User: What chemical problem does this site on the HPr domain-containing protein from Spirochaetaceae pose for a nanobody?

Advisor: It mixes greasy helical side chains with threonines, acidic residues and the edge of a strand. A binder has to cover the nonpolar surface without leaving polar groups buried and unpaired. All structures and outcomes here are computed predictions, not measurements.

User: These are the sequences, each numbered sequentially rather than by an antibody scheme.

Target: MEKTSAIIHNEKGIHVRPSGLIFKAIMGYSGTIIVTKDGVDTEINDIISILTLGLGHNCQIEISVNGENEKEMIGILKGLFEKSYEFEEQ

Starting nanobody: QVQLQESGGGLVQAGGSLRLSCAASGRDFEILAAGWFRQAPGKEREFVAAILWDNGDLNYADSVKGRFTISRDNAKNTVYLQMNSLKPEDTAVYYCAAHVRRPTGILKTYWGQGTQVTVSS

Predicted structure:
Amino acid sequence: MEKTSAIIHNEKGIHVRPSGLIFKAIMGYSGTIIVTKDGVDTEINDIISILTLGLGHNCQIEISVNGENEKEMIGILKGLFEKSYEFEEQ
Amino acid sequence: QVQLQESGGGLVQAGGSLRLSCAASGRDFEILAAGWFRQAPGKEREFVAAILWDNGDLNYADSVKGRFTISRDNAKNTVYLQMNSLKPEDTAVYYCAAHVRRPTGILKTYWGQGTQVTVSS
Repeated sequence: MEKTSAIIHNEKGIHVRPSGLIFKAIMGYSGTIIVTKDGVDTEINDIISILTLGLGHNCQIEISVNGENEKEMIGILKGLFEKSYEFEEQ
Repeated sequence: QVQLQESGGGLVQAGGSLRLSCAASGRDFEILAAGWFRQAPGKEREFVAAILWDNGDLNYADSVKGRFTISRDNAKNTVYLQMNSLKPEDTAVYYCAAHVRRPTGILKTYWGQGTQVTVSS
């Protein structure tokens, strides 16, 4: 089991588009991913579970991954949760 | 445990409308978010729409924006999907999902068994 903390840097938080990117990264992963926010644990396995977290700017979470390649997966997840997203192009 | 039951599926002509319902039942649970997914034969299950319970935020896949509307009835623990201007490519099994809080558990998503929607040209 691997655990890390993450801080949401994206100014608009983790809305549907960042949630979709996070889901793509975990799709087909056989292990268990849990995000803890304000002492509440949520198992992450779909876009709805991610959206439900309500992750706004500067929100702090703990990520835990238990499974095969958990060190690689948790690094990917921390990066995706902390990333600043820009979805509009000029 | 929480159980979800979809209803309202069926056969409809292109351009027509259907309204799907999904009722959640069980003991000692609170819905935090609910939504709809769909799966056509030979394809992966895809996201359609979701609604967050506390603030009412609505989220739609681009392919259904403007045609589908998700709504809820908190008193009945029920989520709805109004599907208008249906196209043959909307043909799929539609699955309801609800993300719930229980007093003693990790927050978790529960799934229904699906309801078939077939749109004929």

The best design so far is always the template. What does N59D+K108S do in the first round?

Advisor: The binder's Asn59, in CDR2, rests against target Val16 and Leu51, while Lys108 in CDR3 grazes target Glu43. The modelled interface deteriorates sharply, and no reliable pose emerges. A charge beside nonpolar residues may be costly, as may losing a positive charge near an acid.

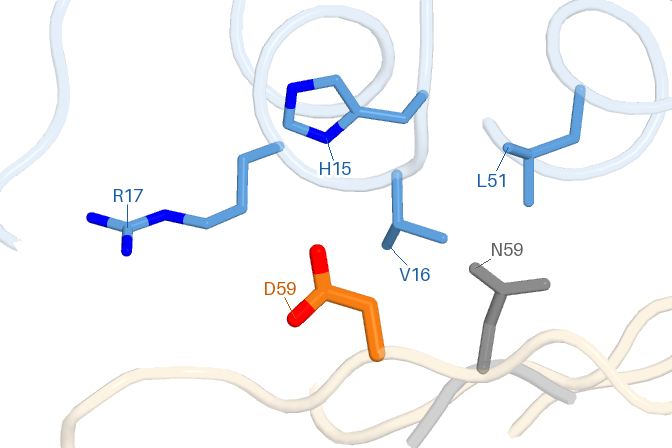
N59D near target Val16 and Leu51, with the old side chain gray, the new one orange and target residues blue. Each close-up shows one of several predicted models, with close polar atoms joined by dashes; the text goes by what most predictions agree on, which may be fewer bonds.

User: And A33Y+T109H?

Advisor: Ala33 in CDR1 sits against target Thr52, and Thr109 in CDR3 hydrogen-bonds to target Asp46. The predicted loss is large, leaving the placement uncertain. Either ring could crowd a spot that held a small side chain.

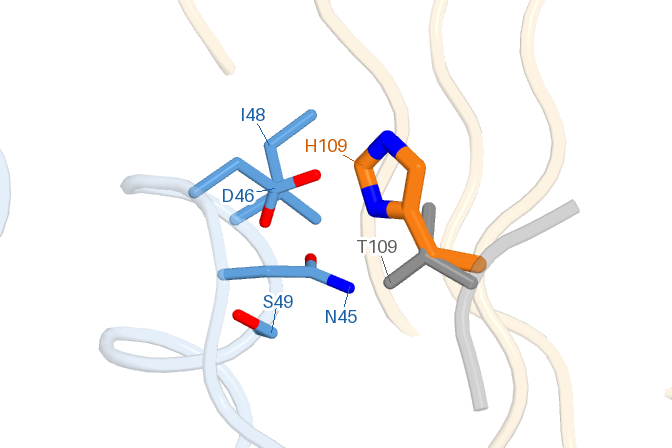
T109H near target Asp46, Ile48 and Ser49.

User: What about A97F+I106Y?

Advisor: Both are in CDR3, where Ala97 brushes target Ile48 and Ile106 lies along target Asp41, Thr42 and Glu43. This gives a clear predicted loss and no dependable pose. Aromatic bulk may be hard to accommodate at either position.

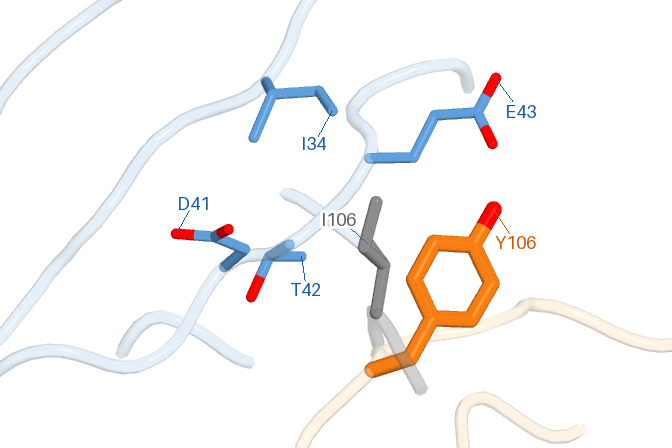
I106Y laid onto the template's pose, near target Asp41, Thr42 and Glu43.

User: How does A33E+G35L fare?

Advisor: Ala33 meets target Thr52, and Gly35, also in CDR1, just reaches target Ile48. The modelled interface deteriorates badly, with no settled pose. Both mutations add volume facing the target's helix, and glutamate may also bury a charge.

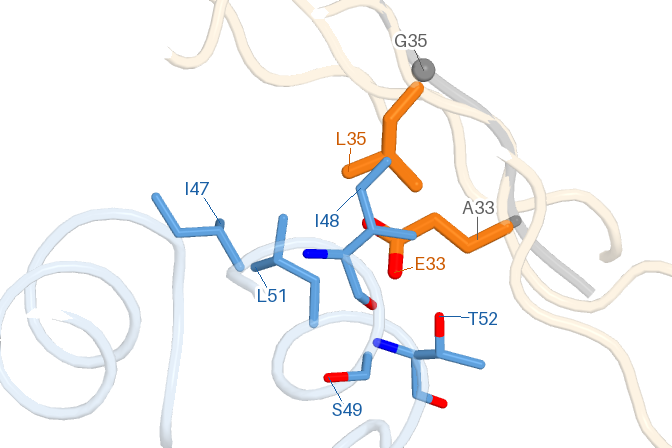
A33E+G35L laid onto the template's pose, near target Ile48, Leu51 and Thr52.

User: What happens with L52R?

Advisor: The binder's Leu52, in CDR2, leans on target Leu51. Replacing it brings a clear predicted loss. The pose becomes unreliable, perhaps because this template gives up a nonpolar contact without finding the arginine a partner.

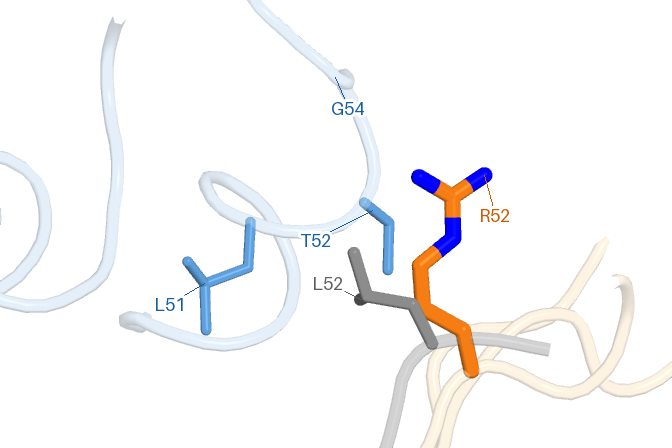
L52R near target Leu51, Thr52 and Gly54.

User: And A33S?

Advisor: Ala33 lies against target Thr52. The modelled interface holds about level, so the template stays. Serine hydrogen-bonds to Thr52 and touches target Ile48, but binder Ile106 loses its contacts with the target's strand, which may cancel the benefit.

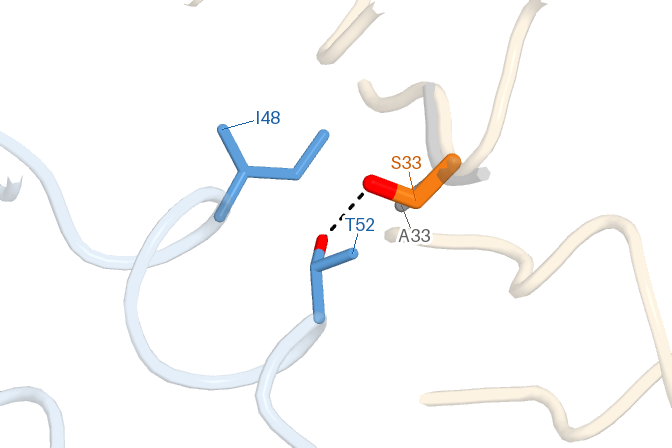
A33S near target Ile48 and Thr52.

User: What does L32N do?

Advisor: Leu32 in CDR1 also rests on target Thr52. There is essentially no predicted change, and the mutation is not kept. Asparagine only skims Thr52, suggesting that the leucine's packing contributes little.

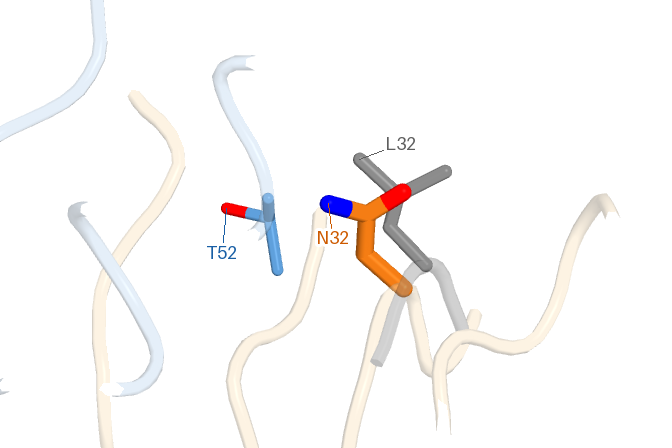
L32N near target Thr52.

User: How about A33K?

Advisor: This replaces the methyl group that Ala33 sets against target Thr52. A large predicted loss follows, with no trustworthy pose. Since serine is tolerated while designs with tyrosine, glutamate or lysine suffer, limited space is the likeliest explanation.

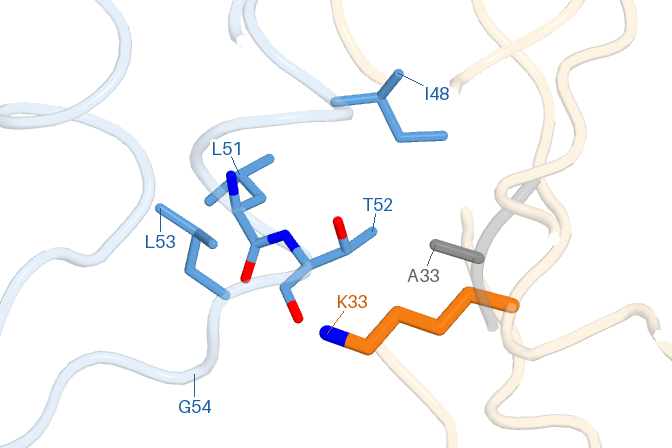
A33K near target Ile48, Leu51 and Thr52.

User: What about L32F+L107V?

Advisor: Leu32 touches target Thr52. Leu107 in CDR3 nestles against target Val40 and Thr42, and its backbone hydrogen-bonds to the backbone of target Asp41 and Glu43. The modelled interface clearly deteriorates, and the pose is uncertain. Valine may reach less well along that strand, though the phenylalanine could equally be responsible.

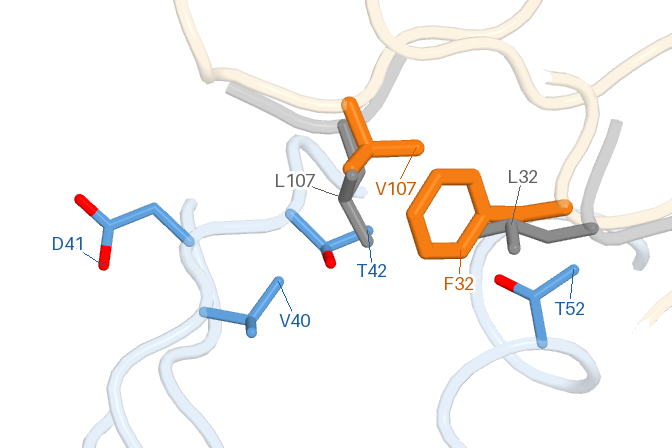
L32F+L107V near target Val40, Thr42 and Thr52.

User: And A34L+L107F?

Advisor: Ala34 in CDR1 lightly contacts target Ile48, while Leu107 pairs with the target's strand. The result is a clear predicted loss, without a reliable pose. Phenylalanine may fit the strand poorly, or the new leucine may disturb the nanobody's own packing.

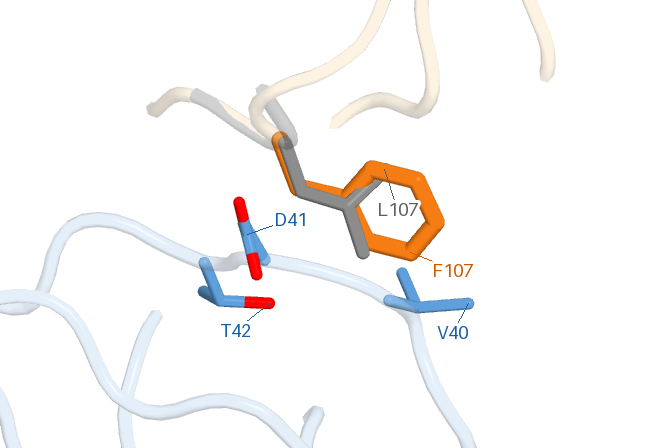
L107F near target Val40, Asp41 and Thr42.

User: What comes of L32I+I106N?

Advisor: Leu32 meets target Thr52, and Ile106 covers target Asp41 through Glu43. The modelled interface deteriorates steeply, and the binder has no definite placement. Losing nonpolar cover at 106 is plausibly the cause, but neither mutation is tested alone.

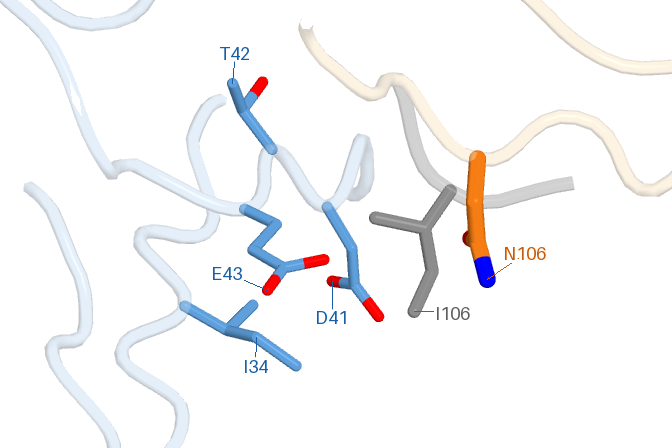
I106N near target Ile34, Asp41, Thr42 and Glu43.

User: How does E30V+H99V turn out?

Advisor: Glu30 in CDR1 has no lasting target contact, and His99 in CDR3 sits against target Ser49 and Thr52. The modelled interface improves greatly, making this the new template. Val99 keeps those contacts and adds target Ile48, which binder Ala33 now reaches too, although Thr109 stops packing against target Asp46.

A compact nonpolar side chain probably suits the helix better than histidine. Val30 stays clear of the target, but removing an acid near an acidic surface might also help, so the credit cannot be divided.

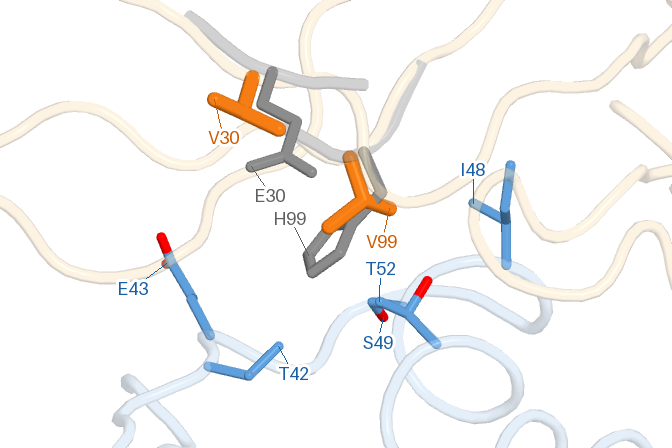
E30V+H99V, with target Ile48, Ser49 and Thr52.

User: What does L32N do on this template?

Advisor: Leu32 still rests on target Thr52. This time there is a clear predicted gain, and Asn32 is carried forward. It only grazes Thr52, so the contacts do not explain the result. The same mutation is neutral on the starting design, so its value appears to depend on its surroundings.

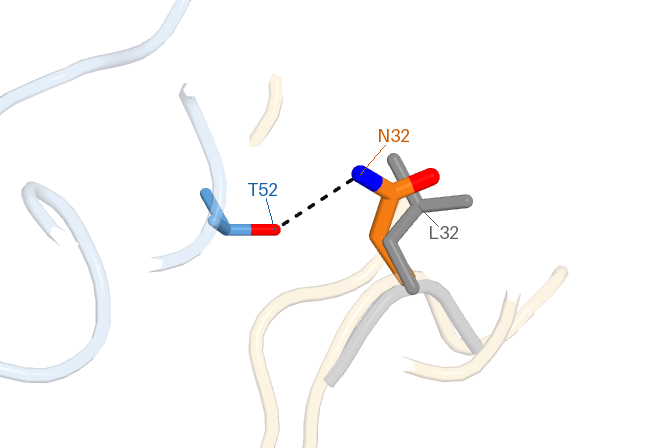
L32N near target Thr52.

User: And L52R+L107P?

Advisor: Binder Leu52 touches target Leu51, while Leu107 contacts target Thr42 and pairs with the backbone of Asp41 and Glu43. The predicted loss is large. Arg52 merely brushes target Leu51, Thr52 and Gly54. Pro107 keeps the Thr42 contact but loses the backbone hydrogen bonds. Proline has no amide hydrogen to donate and restricts the backbone, making it the likelier cause.

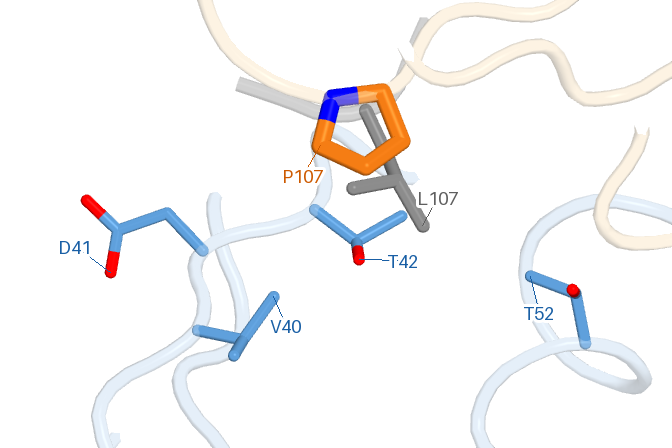
L107P near target Val40, Asp41 and Thr42.

User: What about A33S+L52R?

Advisor: Ala33 now contacts target Ile48 and Thr52, and binder Leu52 lies against target Leu51. The modelled interface clearly improves, and both mutations join the template. Ser33 hydrogen-bonds to target Thr52, while Arg52 and Asn32 bond to that residue's backbone. Binder Ala97 also settles against target Ile48.

Together these polar groups seem to satisfy Thr52. On the starting design, serine alone is neutral and arginine alone is a predicted loss, so the gain may need the pairing, the earlier mutations or both.

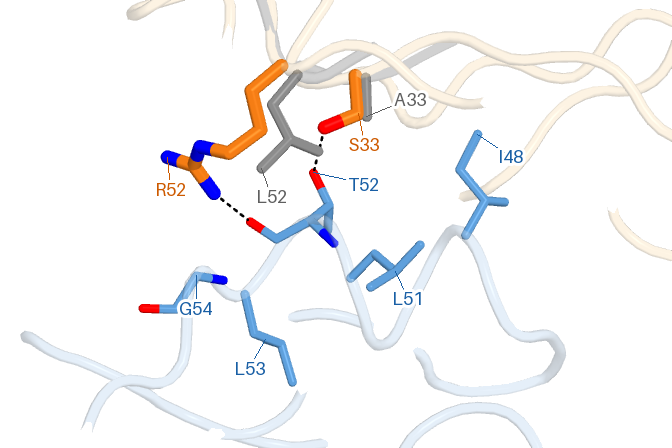
A33S+L52R near target Ile48, Leu51 and Thr52.

User: How does V99A+L107Y do?

Advisor: Val99 covers target Ile48 and Thr52, and Leu107 lies against target Val40 and Thr42. The modelled interface deteriorates severely, with no dependable pose. Alanine could leave a gap over the helix, while tyrosine could be too bulky for the strand.

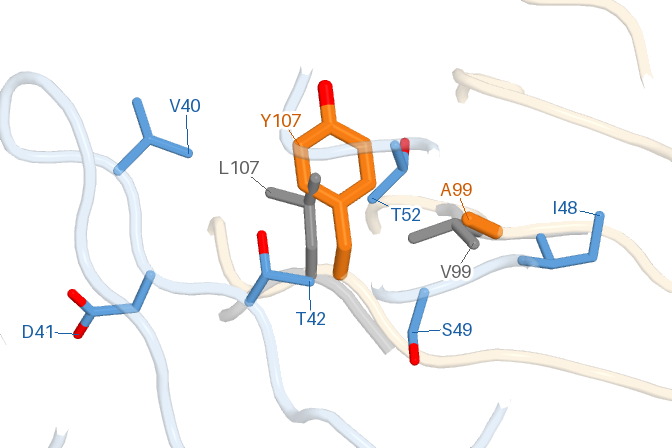
V99A+L107Y near target Val40, Thr42, Ile48 and Thr52.

User: And G35V+N59P?

Advisor: Gly35 skims target Ile48, and Asn59 touches target Val16 and Leu51. A large predicted loss results, and the pose is unresolved. Valine may crowd Ile48, and proline may distort the nanobody's own strand.

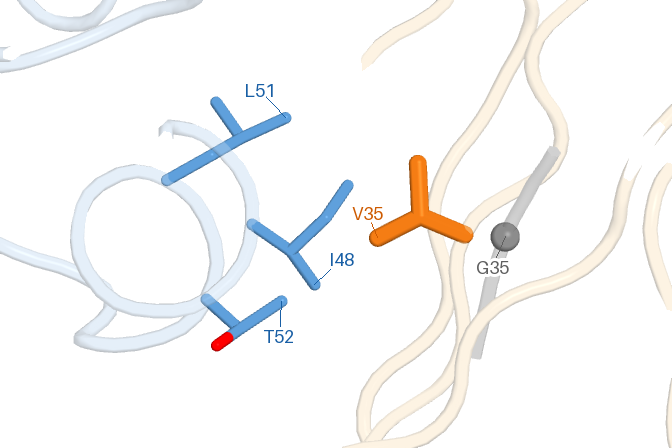
G35V near target Ile48, Leu51 and Thr52.

User: What happens with N32M+G35F?

Advisor: Asn32 hydrogen-bonds to target Thr52, including its backbone, and Gly35 lies just within reach of target Ile48. The modelled interface deteriorates sharply. Phe35 presses against Ile48 and Thr52, and the binder shifts. Met32 makes no lasting contact, Ser33 loses Thr52, and binder Phe37 leaves target Asp46.

New salt bridges from binder Arg102 and Lys108 to target Glu43 do not compensate. The ring may wedge the surfaces out of position, while methionine cannot replace asparagine's hydrogen bonds.

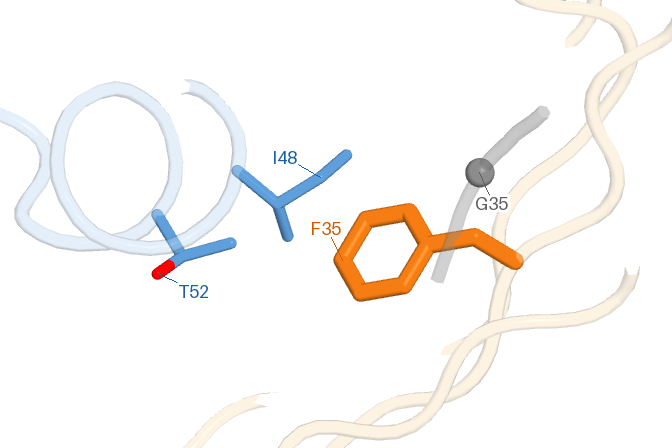
G35F near target Ile48 and Thr52.

User: Which design is best overall?

Advisor: The one carrying E30V+L32N+A33S+L52R+H99V. It has a confidently modelled interface and a large predicted gain over the start.

Its sequence is: QVQLQESGGGLVQAGGSLRLSCAASGRDFVINSAGWFRQAPGKEREFVAAIRWDNGDLNYADSVKGRFTISRDNAKNTVYLQMNSLKPEDTAVYYCAAVVRRPTGILKTYWGQGTQVTVSS

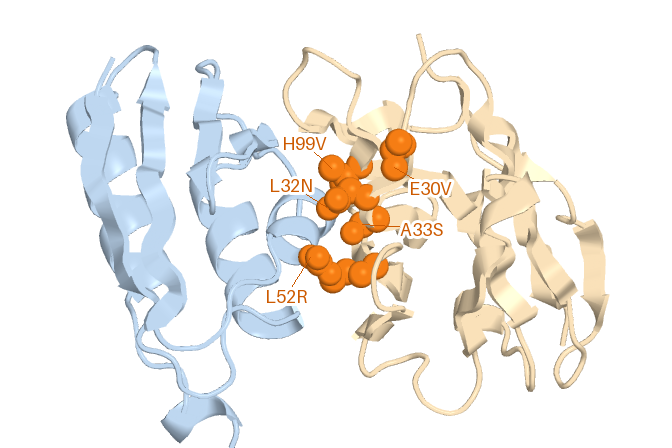
The whole final complex, with the target pale blue, the binder pale orange and side chains that differ from the start as orange spheres.

User: So what does this target want from a binder?

Advisor: The predictions favor close nonpolar cover for target Ile48, supplied by binder Val99, Ala97, Ala50 and Phe37. Beside it, binder Phe47 and Asn59 cover target Val16 and Leu51. Target Thr52 suits hydrogen-bonding partners, namely Asn32, a small Ser33 and, in their company, Arg52.

Along the target's strand, they favor aliphatic Ile106 and Leu107, with the backbone at 107 free to pair with Asp41 and Glu43. Target Asp46 forms a salt bridge with framework Arg45 and touches Trp111.

They disfavor long or bulky side chains at binder position 33. Designs that enlarge Gly35 or replace Asn59, Ile106 or Leu107 also show predicted losses, though always alongside a second mutation, so those cautions are less certain.